User: Which surface of the target does this nanobody cover? The target is an archaeal PemK/MazF family toxin from a type II toxin-antitoxin system.

Target: MADEPAFERGHVIWHDGLFKTTARPWFVLSDDGHPFHGEEYLVAGVTTTQRPDAIELSETGWVVGGLPEPSYVSPWFVTTLKHADIDQGIGMVTDDLSATVCETVRTYLS

Starting nanobody: QVQLVESGGGLVQAGGSLRLSCAASGSIANANILGWYRQAPGKQRELVAAIFRIGYTKYADSVKGRFTLSRDNAKNTVYLQMNSLKPEDTAVYYCNVFNVKAYWGQGTQVTVSS

In silico complex, binder last:
């Protein structure tokens, strides 16, 4: 809803998708430096498939929350999500894990 | 803002049981996560058990089969039933409610003597 607090870098959120066939968790990459922070977020996909260079959301990497299965951030799988399309928060990771994810995404861009 | 107050901690012998309660000052019915964490001296705070609104309950491997998480939305209360307690369960136990921000109680000490 429009009066909810904004998600922050390091949050993991759930998005069901239009037809639920694309439902998955997403890792929030952007922060209040985003020109539309609170309305839109730059995010990286989270999957249960362990692939090279994917970043594990380890048990010790969560400050709060978690996922039911071992899960990995795909730093090459980046998109924008609108706040209105996010169904719920799943948790938040440590600053160290967040920095690792963001640094890895950055290596694919420059 | 939600205030959380834990109770039910104490000293118990190994093999014993305790039931922790967490009373919330506001509604917990729509919380994305409700749960319990613990922190032993010199260790990181770790998840013990949590109910996720997406329909999932997670337990730490070390407590599976021994601890049971439950909730009473009418009383705005979350419970942790701890059976077959071990000295390694000794910690401060914190109640947690998470939506976009995390709310934590002050903690309740659980001490398990051998």

Advisor: It covers the target's strand residues Asp87 to Gly91, the neighbouring loop from Val64 to Pro68, and a patch formed by Pro5, Phe7 and His11. Numbering is sequential along each chain, not an antibody scheme. All structures here are predicted, and the outcomes are computed from their interfaces rather than measured. Each design is compared with the parent, the best one so far.

User: What happens with I54T and Y56M in CDR2?

Advisor: The pair gives a predicted loss. In the parent, Ile54 touches the target's Gln88 and hydrogen-bonds to it through its own backbone, while Tyr56 rests against the target's Leu67 and Pro68. The variant has no reliable pose. Losing the ring or the nonpolar bulk could be responsible.

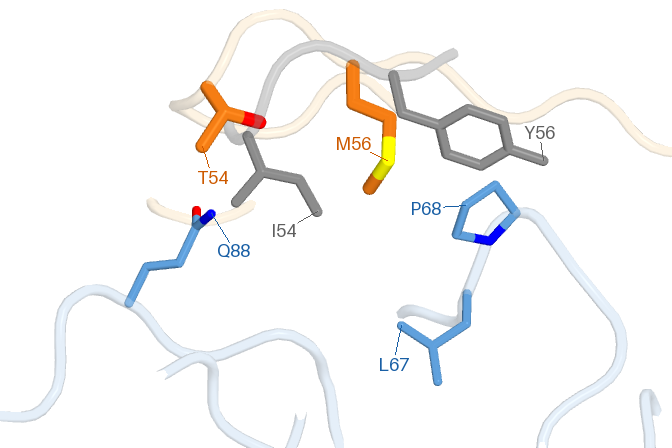
I54T and Y56M beside target Leu67, Pro68 and Gln88, with old side chains gray, new ones orange and target residues blue. Dashes in these pictures mark polar contacts in a single prediction; the text counts only contacts that most of the models share.

User: And Y56F alone?

Advisor: It is predicted to be beneficial, and this design becomes the parent. Phenylalanine keeps the contacts with the target's Leu67 and Pro68. Dropping the hydroxyl may suit these nonpolar neighbours.

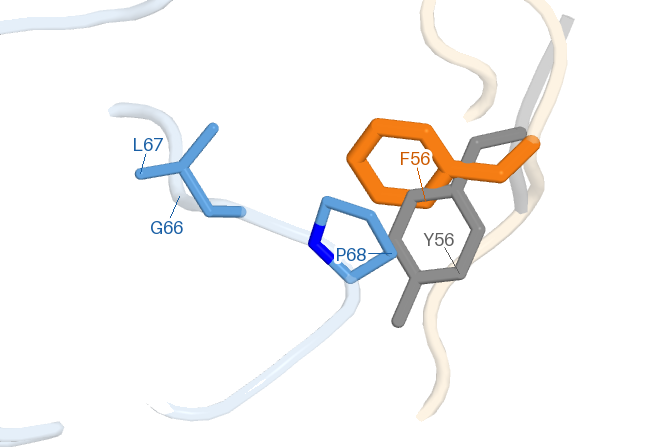
Y56F beside target Gly66, Leu67 and Pro68.

User: What about N96W and V100W in CDR3?

Advisor: A large predicted loss follows. The parent's Asn96 only grazes the target's Val64, whereas Val100 lies against the target's Pro5 and Phe7 and makes a backbone hydrogen bond to its His11. Either tryptophan might crowd the interface, but the model cannot place this variant reliably.

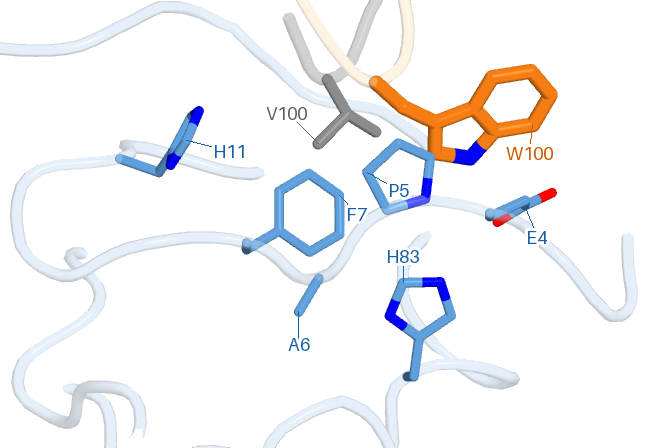
V100W near target Pro5, Phe7 and His11.

User: How does N96W fare with V100L?

Advisor: This is also predicted to be strongly deleterious, again with an uncertain pose. Leucine is much closer to valine, so suspicion falls on the shared Trp96, though neither edit is isolated.

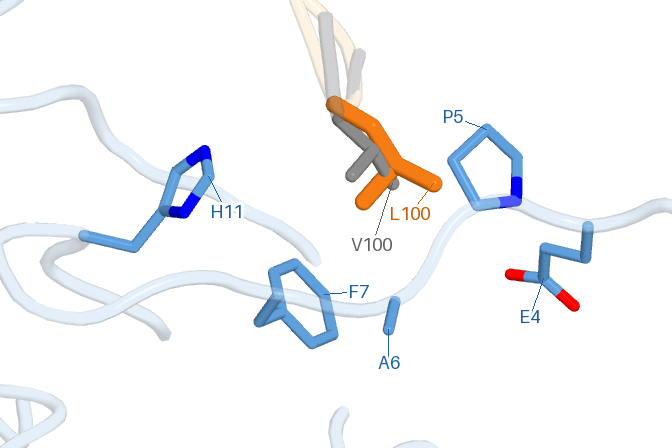
V100L near target Pro5, Phe7 and His11.

User: What do I54L and V100K do?

Advisor: They bring a large predicted loss, and no dependable pose emerges. The parent's Ile54 touches the target's Trp14, Gln88 and Ile90, and leucine branches differently. Lysine puts a charge where valine meets the target's nonpolar Pro5 and Phe7. Either change could matter.

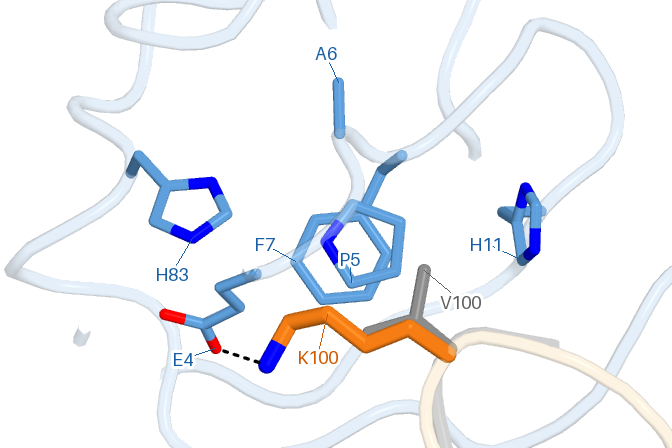
V100K near target Pro5, Phe7 and His11.

User: What about F98D?

Advisor: On its own, it is predicted to be strongly deleterious. The CDR3 ring of Phe98 sits against the target's His11, Val64, Gly89 and Gly91. Glycines leave backbone exposed for a flat ring to cover, which a short, charged aspartate probably cannot do. The variant's pose is unresolved.

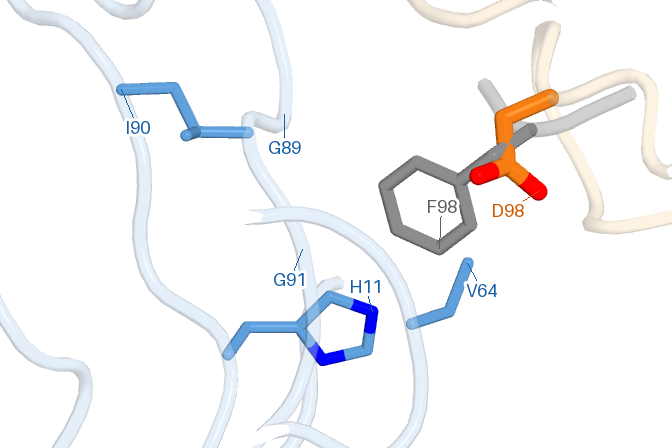
F98D laid onto the parent's pose, near target His11, Val64, Gly89 and Gly91.

User: And F52H with I54V?

Advisor: The result is a predicted loss, without a trustworthy pose. In CDR2, Phe52 covers the target's Gly65 and Gly66. Histidine is smaller and more polar, and valine shortens the side chain facing the target's Trp14 and Ile90, so both may weaken the packing.

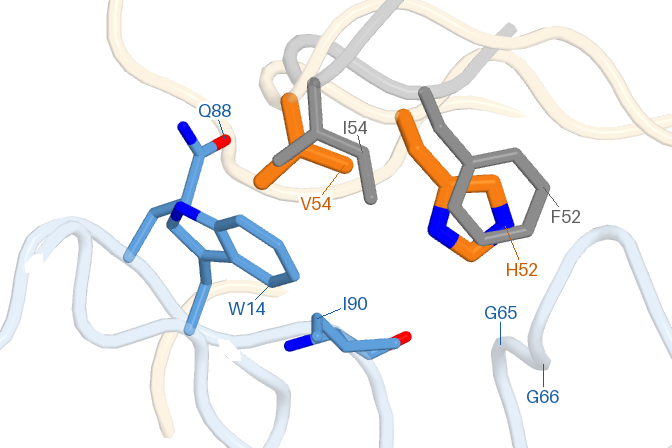
F52H and I54V near target Trp14, Gly65, Gly66, Gln88 and Ile90.

User: How does F98Q compare?

Advisor: It shows a large predicted loss and cannot be placed with confidence. Glutamine is uncharged, so aspartate's charge is unlikely to be the whole explanation. Both lack the ring that covers the target's Val64, Gly89 and Gly91.

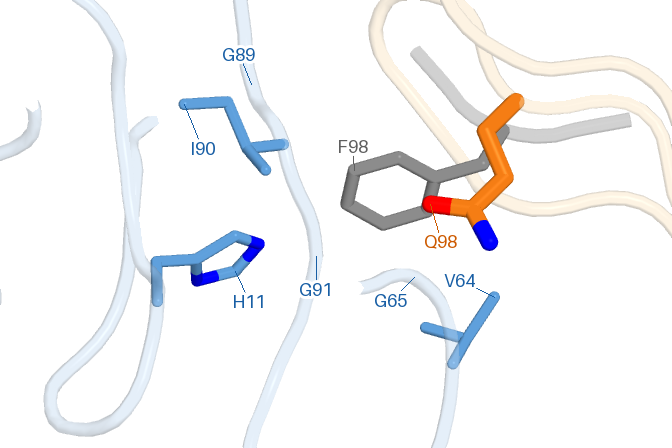
F98Q laid onto the parent's pose, near target His11, Val64, Gly89 and Gly91.

User: What comes of I33M and F52W?

Advisor: A large predicted gain makes this design the parent. Trp52 still covers the target's Gly65 and Gly66, but also reaches its Ile90 and hydrogen-bonds to that residue's backbone, as phenylalanine's ring cannot. In CDR1, Ile33 touches the target's Ile90, whereas Met33 meets its Gly65. The binder's Phe56 also trades the target's Leu67 for Trp14. Tryptophan bridging loop and strand is a plausible cause, but the edits share the credit.

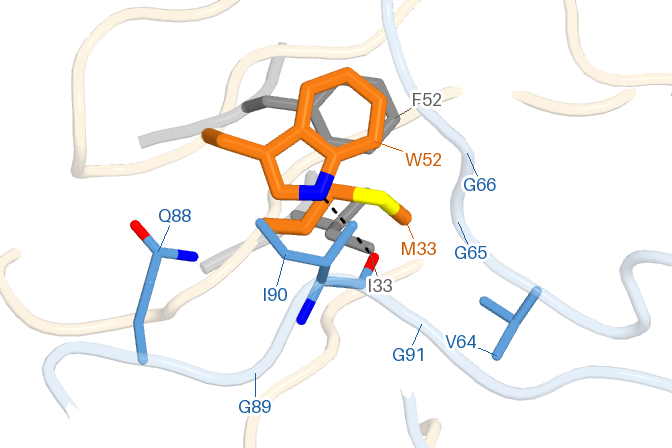
I33M and F52W near target Gly65, Gly66 and Ile90.

User: What about I54Y with F98W?

Advisor: Together they are predicted to be deleterious. Tyr54 still touches the target's Gln88, but loses the backbone hydrogen bond to it and the contact with its Trp14. Trp98 keeps most of phenylalanine's neighbours except the target's Met92. The larger rings may shift the fit.

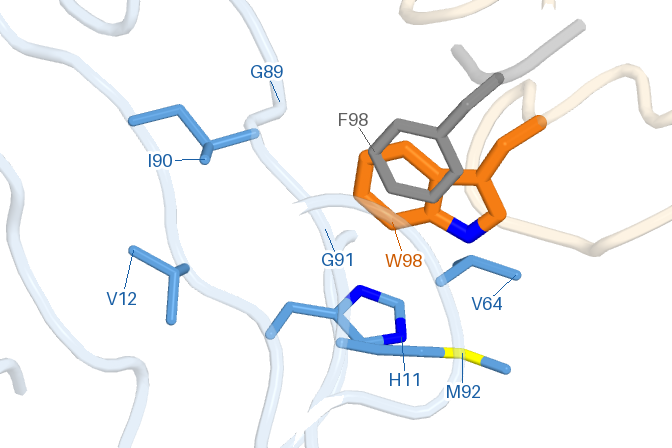
F98W near target His11, Val64, Gly89, Ile90 and Met92.

User: And N32Y with F56D?

Advisor: That design suffers a large predicted loss. In CDR1, Tyr32 keeps asparagine's hold on the target's Gln88 and adds contact with its Phe7 and Gly89. Asp56, however, has no stable partner, whereas Phe56 touches the target's Trp14 and Pro68. Replacing that ring with a charge is the likelier cause.

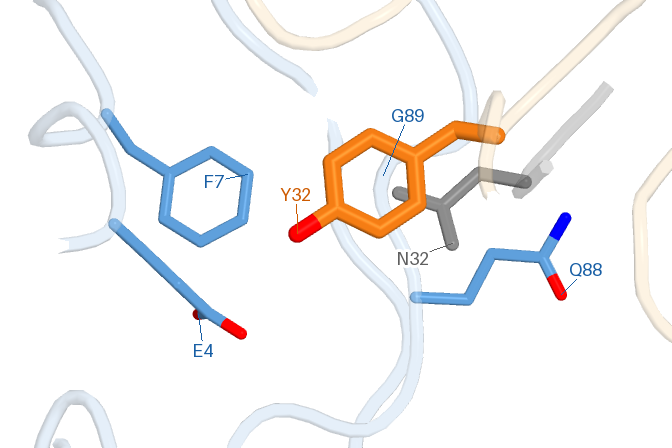
N32Y near target Glu4, Phe7, Gln88 and Gly89.

User: What if N32Y comes with I54M?

Advisor: The combination is predicted to be neutral, so the parent stays. Tyr32 again reaches the target's Phe7 and here hydrogen-bonds to its Glu4. Met54 preserves isoleucine's contacts with the target's Trp14 and Gln88. The added contacts bring no net benefit, but tyrosine seems tolerated, which further implicates Asp56 in the previous design.

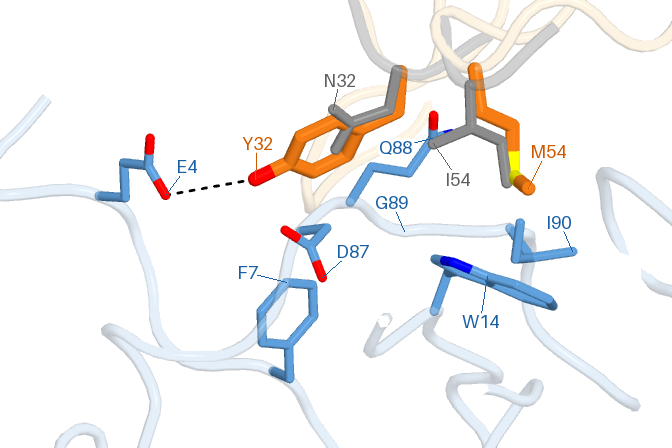
N32Y and I54M near target Glu4, Phe7, Trp14 and Gln88.

User: What do F98Y and A102I do in CDR3?

Advisor: They yield a predicted gain and are carried forward. Tyr98 keeps a ring against the target's Val64 and Gly89 to Gly91, and adds a hydrogen bond to its His11, although the binder's Val100 loses its own bond there. Ile102 retains alanine's contact with the target's Val64 and reaches its Met92, which position 98 no longer touches. Either edit, or both, may account for the gain.

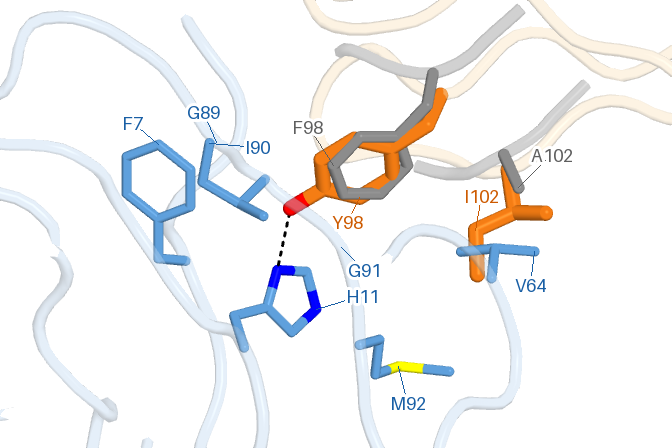
F98Y and A102I near target His11, Val64, Gly89 and Met92.

User: How about I54L and Y98H?

Advisor: The pair is predicted to be strongly deleterious, and its pose is uncertain. Histidine may be too small and polar to replace tyrosine across the target's His11, Val64 and glycines. Leu54 also appears in an earlier predicted loss, so it may contribute.

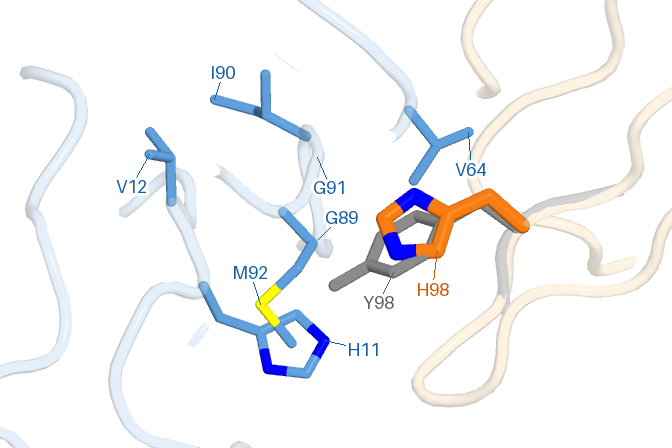
Y98H near target His11, Val64, Gly89 and Gly91.

User: And R53F with I102L?

Advisor: Here the predicted loss is large. In CDR2, Arg53 hydrogen-bonds to the backbone of the target's Asp87, and through its own backbone to the target's Gln88. Phe53 merely touches that glutamine. Leu102 keeps isoleucine's contacts with the target's Val64 and Met92, so the missing hydrogen bonds are the likelier explanation.

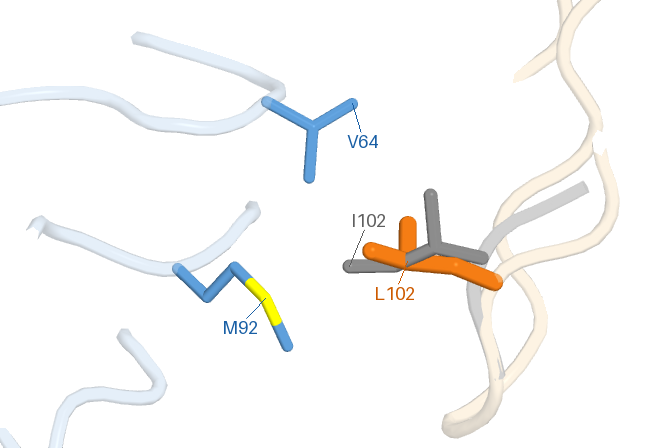
I102L beside target Val64 and Met92.

User: What happens with N32F and N96I?

Advisor: They produce a predicted loss. Phe32 reaches the target's Phe7 but gives up asparagine's hydrogen bond to the backbone of its Gly89. Ile96 makes fuller contact with the target's Val64, yet the binder's Trp104 loses that partner and its Tyr98 loses the target's His11. The new packing may come at the expense of better interactions.

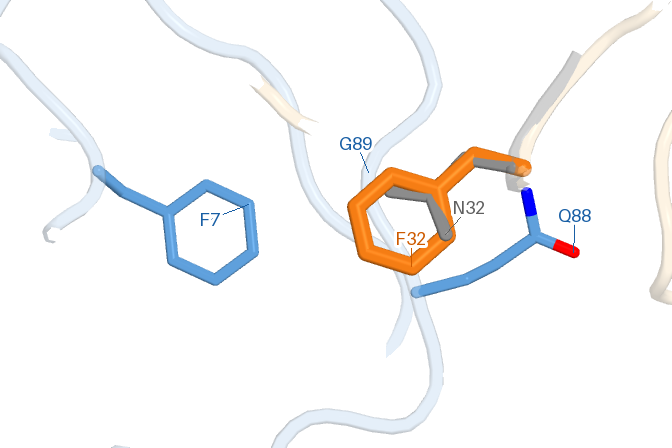
N32F near target Phe7, Gln88 and Gly89.

User: Which design is best overall?

Advisor: The one combining I33M, F52W, Y56F, F98Y and A102I. It shows a large predicted gain over the start, and its interface is modelled with confidence.

Final nanobody: QVQLVESGGGLVQAGGSLRLSCAASGSIANANMLGWYRQAPGKQRELVAAIWRIGFTKYADSVKGRFTLSRDNAKNTVYLQMNSLKPEDTAVYYCNVYNVKIYWGQGTQVTVSS

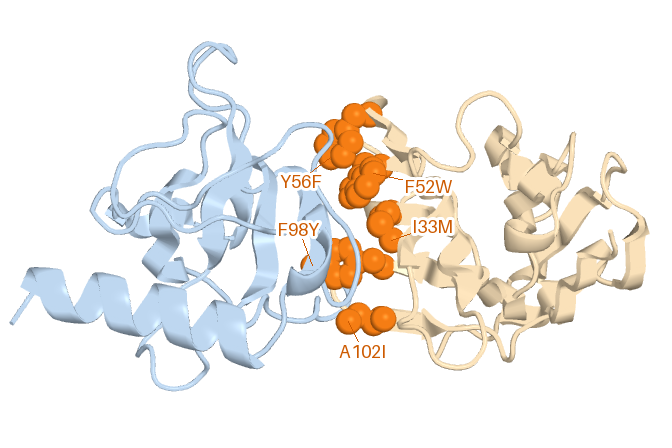
The final complex, with the target pale blue, the binder pale orange and side chains that differ from the start as orange spheres.

User: What does this target want from a binder?

Advisor: The predictions favor aromatic rings over its glycine-rich surfaces. At binder position 98, that means phenylalanine or tyrosine against the target's Val64, Gly89 and Gly91, with tyrosine also bonding to its His11. At 52, tryptophan spans the target's Gly65, Gly66 and Ile90, in a design that also has Met33. Phenylalanine suits position 56 beside the target's Pro68, and isoleucine at 102 accompanies Tyr98, reaching the target's Val64 and Met92.

They also favor keeping the binder's Asn32, Arg53 and Ile54, which hydrogen-bond along the target's Asp87 to Gly89, although Tyr32 with Met54 is tolerated. Val100 stays against the target's Pro5 and Phe7. The binder's Lys58 forms a salt bridge with the target's Glu59, but no edit tests it.

The clearest thing to avoid is a polar, nonaromatic side chain at 98. Aspartate at 56, phenylalanine at 53 and larger residues at 96 or 100 also look unfavorable, though that evidence comes only from paired edits.